Interviewer: The target is a DUF4440 domain-containing protein from Bacillota: MKDAIQTSKTIWNAMHEENKEALETYIMPNAWFVHMGITADRDEEIAIIMKRGIVYDTINIEKQEVNTVGPVTFVYSKMKLTAIVNGQSVTNPFVVTEAYIEEEGKLRLASMSYTRINY

The starting binder is a nanobody: QVQLQESGGGLVQAGGSLRLSCTVSGRLEVFDAIGWFRQAAGKGREFVAAMAWRGDVAYHTDSVKGRFTISKDSAKNTMYLQMNSLKPEDTAVYYCAHFNWDLGYNSVENADNWGQGTQVTVSS

The two are predicted to dock like this:
């Protein structure tokens, strides 16, 4: 098994650091990102990350679980994302489903889906 | 930075209908969203409905499902709340709000801009 947890953490760090080169390296060019039913492609997602500066003031990954199903390795990341909205810290809880495929010996993200946790 | 202006409030009899409008100034992009919140006298603001600007994804709070419908007209940069089968309990100031869909849509804390509000009064 490739180190899917390491790849996941690299991508989350790249999102936090707004590291476009790392995001383009680790994310498949035709990957899709789904946010509560709204889909963006990779280039749209990266553009939003770059445009918004540090949207996530804090990315607190609380738990990660890995499940490999055929050629796909899933990482389920339970987390709290804190952003600044009008100068106020706002924290929202999620489980993020991350799907990885192996390409040329390396894991790359094929899909990411944000599921907001409702209490 | 978007700016929001509500219209369409007023006095209506129970069982009646109103349509609220929220006209948006500024450019809306993929994760922009508009929602409706309401505040009854002596209470906090509560979520009513929200719609992402891209696509047709919308959510309504349970107490208005089947009666209220959020919709948009992209050419007019306007979000609507069609309110049917109005009840006295729907009496409130209705606010439209902007938020980033990817942060969440159903809490006051996620809204980054608000309209001034429009009064809806439903008489028995």
């Amino acid at each position: 098994m490739k180190d899917a947890i390491q790849t996941s953490k690299t991508i989350w760090n790249a999102m936090h650091e707004e590291n476009k080169e790392a995001l383009e390296t680790y994310i498949m060019p035709n990957a899709w990102f789904v946010h509560m039913g709204i889909t963006a492609d990779r280039d749209e997602e990266i553009a939003i990350i770059m445009k918004r500066g540090i949207v996530y003031d804090t990315i607190n990954i609380e738990k990660q679980e890995v499940n490999t199903v055929g050629p796909v390795t899933f990482v389920y990341s339970k987390m709290k994302l804190t952003a600044i909205v009008n100068g106020q810290s706002v924290t929202n809880p999620f489980v993020v489903t991350e799907a990885y495929i192996e390409e040329e010996g390396k894991l790359r993200l094929a899909s990411m889906s944000y599921t907001r946790i409702n209490y | 930075q978007v700016q929001l202006q509500e219209s369409g409030g007023g006095l209506v009899q129970a069982g009646g209908s109103l349509r609220l409008s929220c006209t948006v100034s500024g450019r809306l992009e993929v994760f922009d969203a508009i929602g409706w919140f309401r505040q009854a006298a002596g209470k906090g603001r509560e979520f009513v409905a929200a719609m992402a600007w891209r696509g047709d994804v919308a959510y309504h709070t349970d107490s208005v499902k089947g009666r209220f419908t959020i919709s948009k007209d992209s050419a007019k940069n306007t979000m609507y709340l069609q309110m049917n089968s109005l009840k006295p309990e729907d009496t409130a100031v209705y606010y439209c709000a902007h938020f980033n869909w990817d942060l969440g849509y159903n809490s006051v804390e996620n809204a980054d801009n608000w309209g001034q509000g429009t009064q809806v009064t439903v008489s028995s």

Where do they meet?

Designer: With each chain numbered sequentially, the binder's CDR1 loop lies against target helix residues Ile48 and Lys51, CDR2 covers target strand residue Ile38, and CDR3 stretches from target His35 to Asn92. All structures and outcomes here are computed rather than measured, with each change's effect inferred from a predicted interface.

Interviewer: Take Glu29 to Pro, Tyr59 to Phe and Asn113 to Lys, one in each CDR. Better, worse or a tie?

Designer: Far worse in prediction than the start, our reference. Glu29 loses the charge that pairs with target Lys51, and proline may distort CDR1, but the mutant has no reliable placement to inspect.

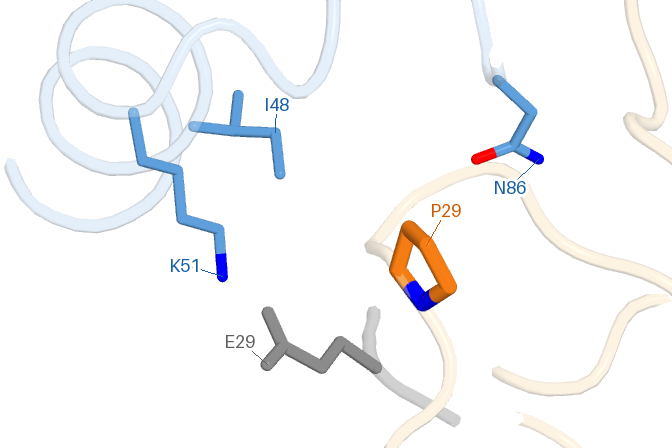
Glu29 to Pro, old side chain gray and new orange, with target Ile48, Lys51 and Asn86 in blue. Dashes in these pictures mark polar contacts in a single prediction; the text goes by what most predictions agree on, which may be fewer bonds.

Interviewer: Do Asp102 to Val, Asn106 to His and Asp112 to Ile, all in CDR3, improve binding?

Designer: No, a predicted regression. Val102 still touches target His35 but cannot keep aspartate's salt bridge to target Arg52. Ile112's new packing against target Val85 apparently doesn't compensate.

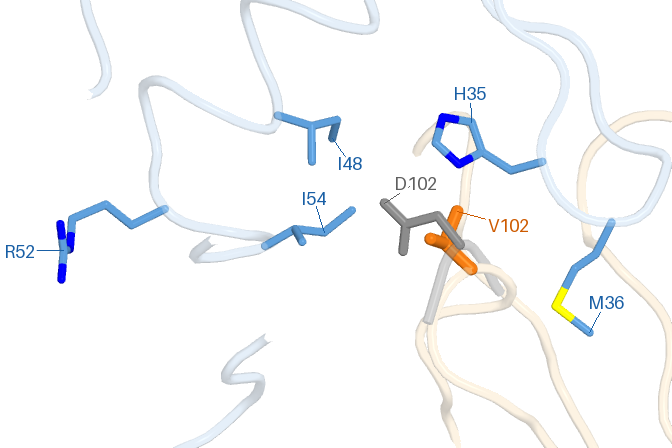
Asp102 to Val, with target His35 and Arg52.

Interviewer: With Tyr59 to Asn and CDR3's Asn110 to Thr, does it bind more or less avidly?

Designer: About equally, as modelled. Thr110 settles against target Val90, while binder Asp112 loses a backbone hydrogen bond to target Asn86, perhaps an even trade. The reference stays.

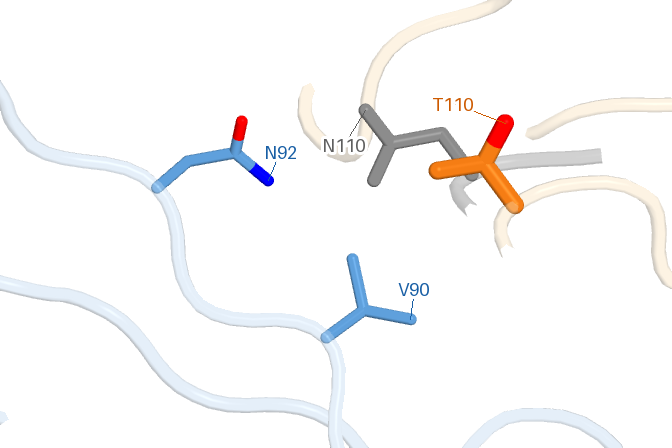
Asn110 to Thr, with target Val90 and Asn92.

Interviewer: How would you tag Val57 to Arg, Trp101 to Phe and Asn106 to Phe?

Designer: Far worse, with no dependable predicted complex. In the reference, CDR2's Val57 rests on target Gly37 and Ile38, and CDR3's Trp101 hydrogen-bonds to the target backbone at His35 and Met36. Phenylalanine lacks tryptophan's ring NH, one possible cause.

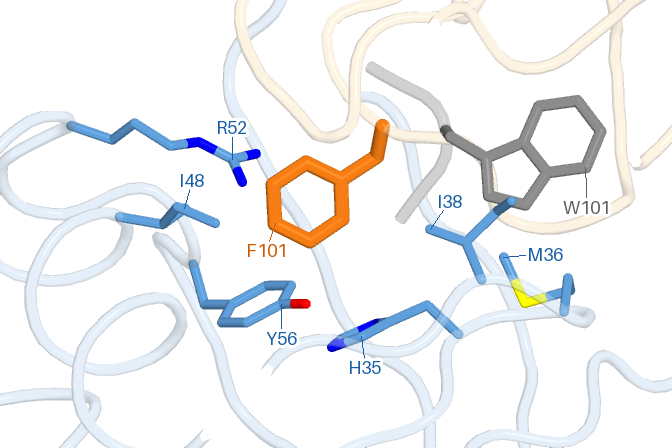
Trp101 to Phe, with target His35, Met36 and Ile38.

Interviewer: Is Leu103 to Phe with Asn110 to Gln an improvement in CDR3?

Designer: No, a large predicted regression, leaving the binder's position uncertain. Leu103 sits against target Ala83 and makes a backbone hydrogen bond to target Asn92; a bulkier ring may not fit there.

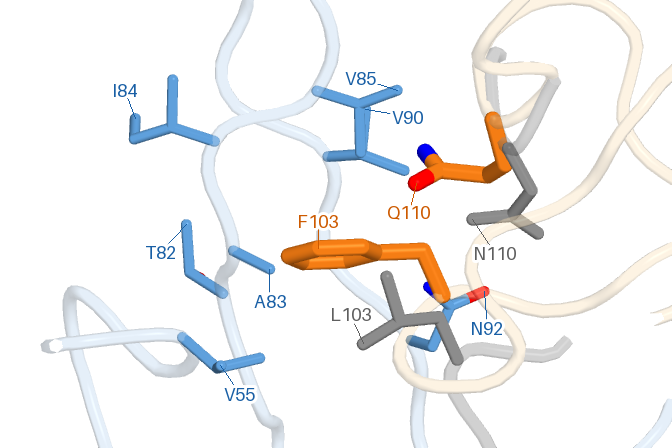
Leu103 to Phe and Asn110 to Gln, with target Ala83, Val90 and Asn92.

Interviewer: Does Tyr59 to Phe with Asp112 to Glu bind more or less tightly?

Designer: Much less, by prediction, and without a settled arrangement. Tyr59 only grazes target Met36, and Asp112 bonds to target Asn86 through backbone, so the old contacts hardly explain it.

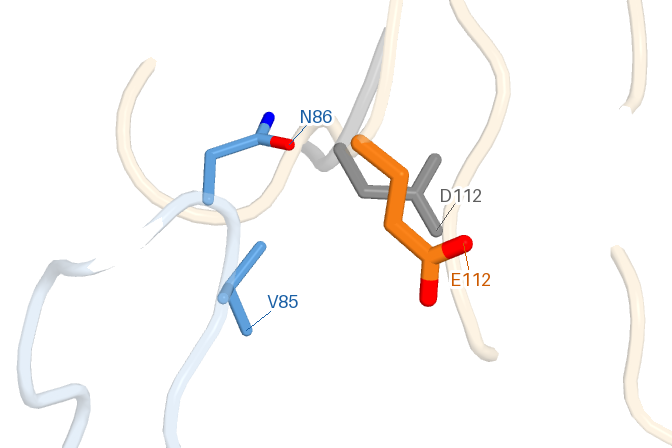
Asp112 to Glu, with target Val85 and Asn86.

Interviewer: Better, worse or tied for CDR1's Phe31 to Tyr with Asn113 to Gly?

Designer: Predicted better, and this becomes the reference. Tyr31 keeps the ring's packing against target His35, Ile38 and Ile48, and adds hydrogen bonds to target His35 and Glu45. Its hydroxyl plausibly suits this patch's polar rim, though Gly113, with no lasting contact, could help indirectly.

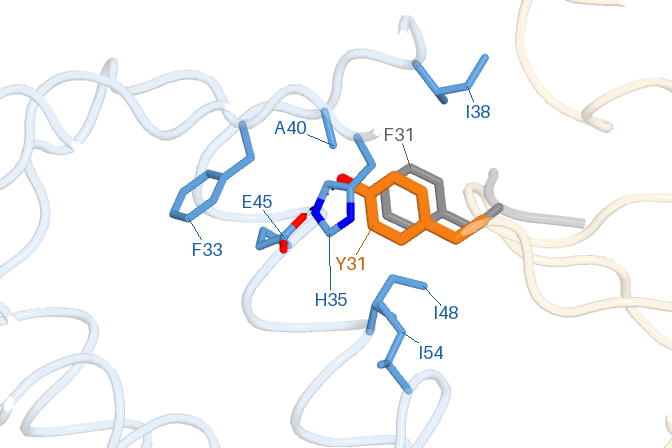
Phe31 to Tyr, with target His35, Ile38, Glu45 and Ile48.

Interviewer: Do Arg27 to Leu and Tyr31 to Arg, both in CDR1, improve on that?

Designer: No, predicted binding falls sharply, and the docking is unresolved. Removing Arg27 should ease repulsion from target Lys51, but arginine at 31 probably suits the target's isoleucines poorly.

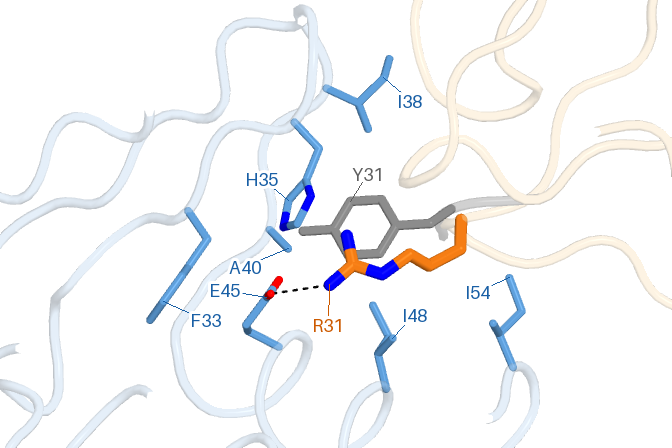
Tyr31 to Arg, with target Ile38, Glu45 and Ile48.

Interviewer: More or less avid with Val30 to Leu, Tyr31 to Phe and Asp102 to Leu?

Designer: About equally avid in prediction, so the reference stays. Tyr31's hydrogen bonds go, as do those Asp102 now makes to target His35 and Tyr56. The binder shifts, putting Leu30 on target Ala40 and Leu102 on target Met36, Ile54 and Val85. Hydrophobic packing may replace the polar contacts.

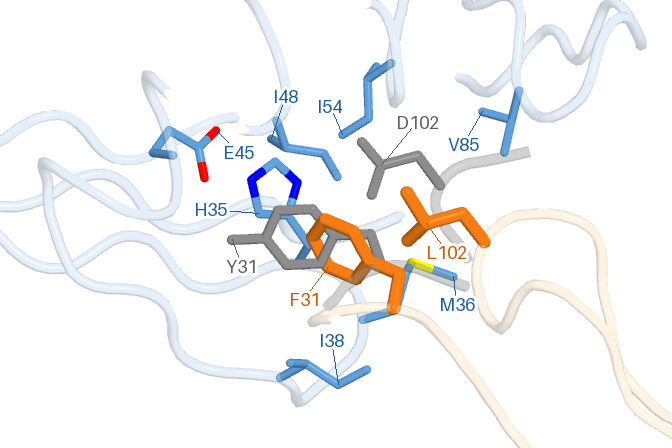
Tyr31 to Phe and Asp102 to Leu, with target His35, Met36, Ile54 and Val85.

Interviewer: Your tag for Tyr31 to Ile with Asp112 to Glu?

Designer: Far worse, as computed, with no trustworthy placement. Isoleucine offers neither ring nor hydroxyl to target His35 and Glu45. However, Glu112 also appears in an earlier poor mutant, so either could be responsible.

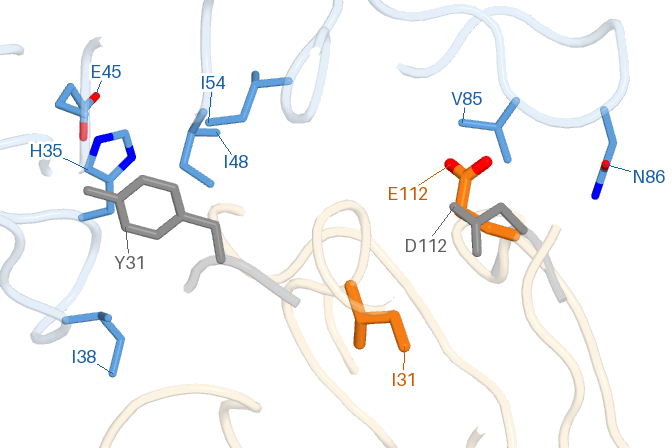
Tyr31 to Ile and Asp112 to Glu, with target His35, Glu45 and Asn86.

Interviewer: Are Val30 to Ile, Asp112 to Arg and Gly113 to Asn an improvement?

Designer: Yes, a predicted improvement, and all carry forward. Ile30 leans on target Glu44, whereas valine meets Ile48. Arg112 turns a glancing contact with target Asn86 into a backbone hydrogen bond, and Asn113 stays unengaged. The credit can't be divided.

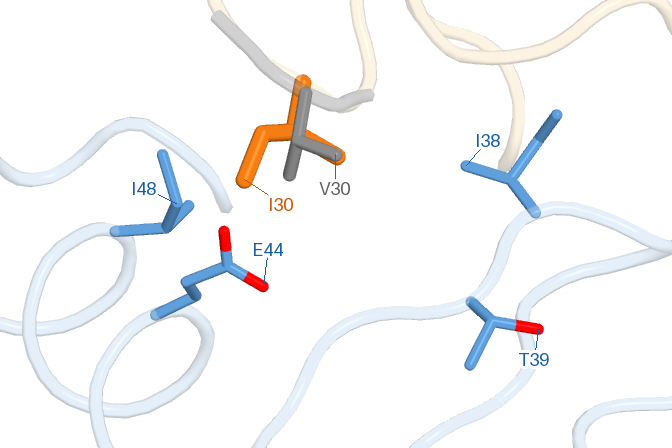
Val30 to Ile, with target Glu44 and Ile48.

Interviewer: Does CDR1's Leu28 to Thr with Asp102 to Met bind more or less avidly?

Designer: Far less, the prediction says. Binder position 28 has no stable contact either way. Met102 lies against target His35 and Ile54 but gives up aspartate's hydrogen bonds to target His35, Tyr56 and Arg116, a likely cost.

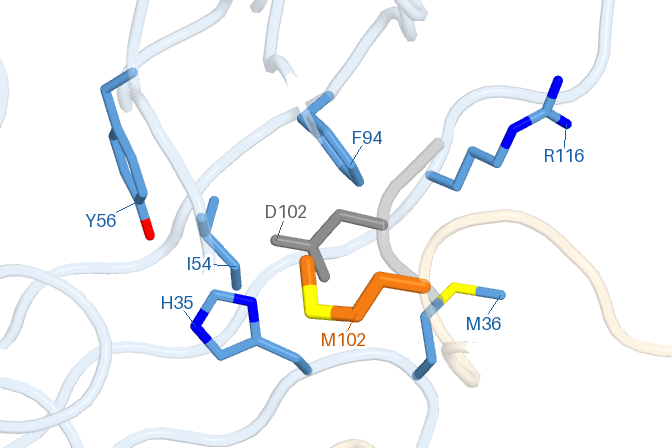
Asp102 to Met, with target His35, Ile54, Tyr56 and Arg116.

Interviewer: Ile30 to Gly with CDR2's Arg54 to Asn: better, worse or tied?

Designer: Far worse, and the predicted complex is unreliable. Both original side chains meet target Glu44, Ile30 by packing and Arg54 through a salt bridge. Glycine has no side chain and asparagine no charge, which may leave that patch unheld.

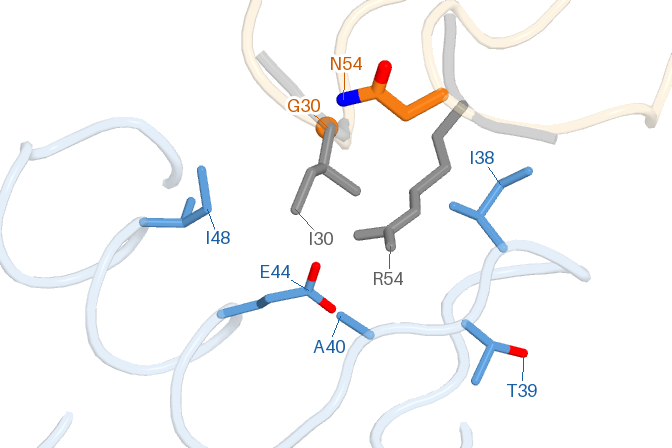
Arg54 to Asn and Ile30 to Gly, with target Ile38 and Glu44.

Interviewer: Do Glu109 to Asp and Asn110 to Arg, in CDR3, improve binding?

Designer: Yes, as modelled, giving a new reference. Arg110 lies against target Val90 and hydrogen-bonds to target Asn92, probably helped by its longer reach. Binder position 109 only brushes the target, before and after.

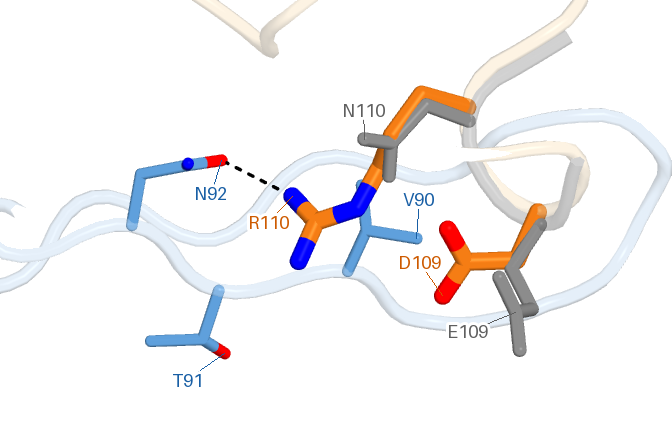
Asn110 to Arg and Glu109 to Asp, with target Val90 and Asn92.

Interviewer: Tighter or weaker with Asp102 to Met and Arg110 to Asn?

Designer: Much weaker, by prediction. Asp102's hydrogen bonds and Arg110's link to target Asn92 disappear together, and binder Trp101 loses its hold on target His35.

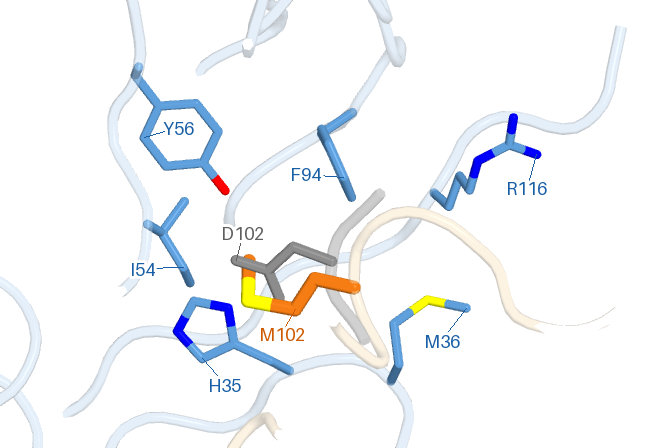
Asp102 to Met, with target His35, Tyr56 and Arg116.

Interviewer: How would you tag Asp102 to Met with Asp109 to Glu?

Designer: Predicted far worse, even with Arg110 retained. Glu109 merely skims the target, while Met102 again lacks aspartate's hydrogen bonds. That points toward methionine, although it never appears alone.

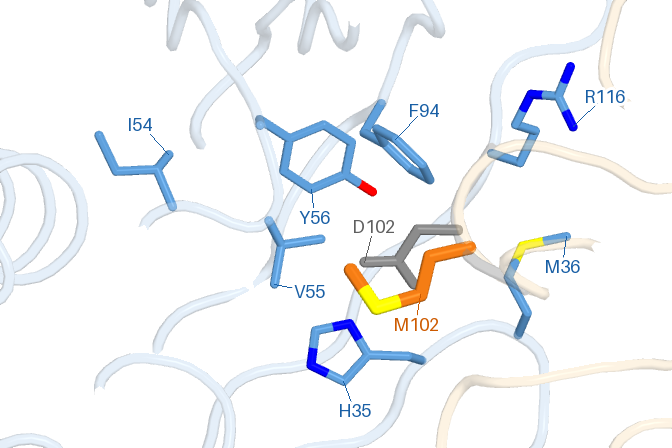
Asp102 to Met, with target His35, Met36 and Tyr56.

Interviewer: Is Tyr31 to Arg with Leu103 to Ala an improvement?

Designer: No, a steep predicted regression with no clear docking. Tyr31's ring is gone, and alanine is probably too short to replace leucine against target Tyr56 and Ala83.

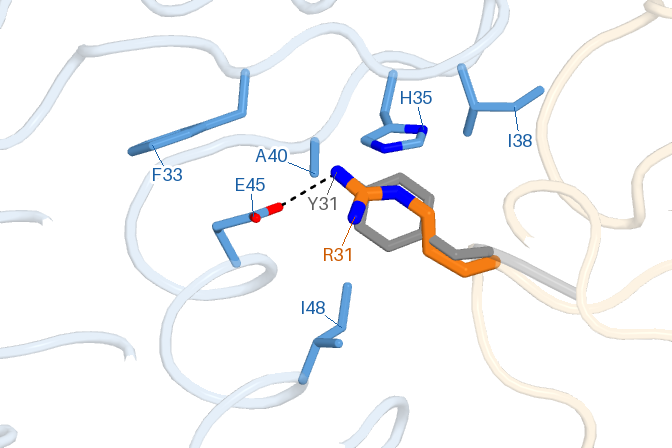
Tyr31 to Arg, with target His35, Glu45 and Ile48.

Interviewer: More or less avid with Tyr31 to Phe and Asp109 to Gly?

Designer: Far less, as computed, and the binder can't be placed reliably. Phenylalanine cannot hydrogen-bond to target His35 and Glu45, and glycine may loosen CDR3. An earlier Phe31 mutant ties, so context seems to matter.

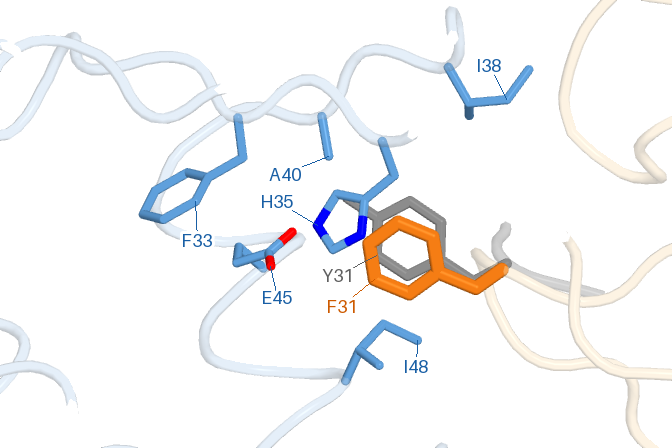
Tyr31 to Phe, with target His35, Ile38 and Glu45.

Interviewer: Which design comes out best?

Designer: The reference carrying Val30 to Ile, Phe31 to Tyr, Glu109 to Asp, Asn110 to Arg and Asp112 to Arg: QVQLQESGGGLVQAGGSLRLSCTVSGRLEIYDAIGWFRQAAGKGREFVAAMAWRGDVAYHTDSVKGRFTISKDSAKNTMYLQMNSLKPEDTAVYYCAHFNWDLGYNSVDRARNWGQGTQVTVSS

It is predicted to be far better than the start, with moderate confidence in its interface.

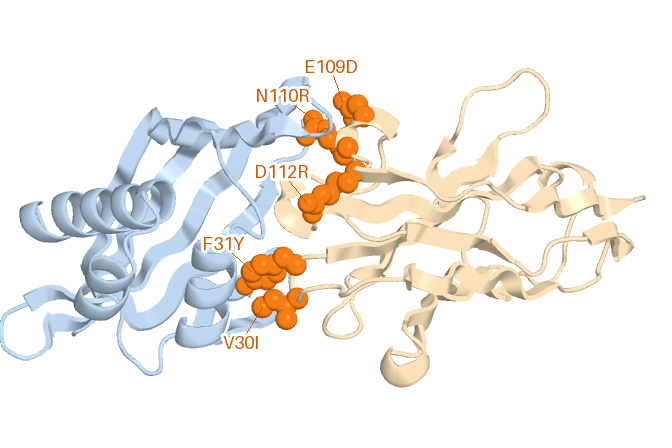
The final complex, target pale blue and binder pale orange, with side chains differing from the start as orange spheres.

Interviewer: What does this target want from a binder?

Designer: The predictions favor aromatics that also hydrogen-bond around target His35: the binder's Tyr31 and Trp101. Beside them, they favor short, polar Asp102 bonding to target His35 and Tyr56, and medium-sized, hydrophobic Leu103 against target Ala83.

Further out, they favor binder Glu29 and Arg54 pairing with target Lys51 and Glu44, Ile30 packing against the target helix, long Arg110 reaching target Asn92, and a backbone bond from Arg112 to target Asn86.

They disfavor mutants with arginine or isoleucine at binder position 31, methionine at 102, phenylalanine at 101, a resized 103, glutamate at 112, or those salt bridges removed. Because every mutant combines changes, each preference remains an inference.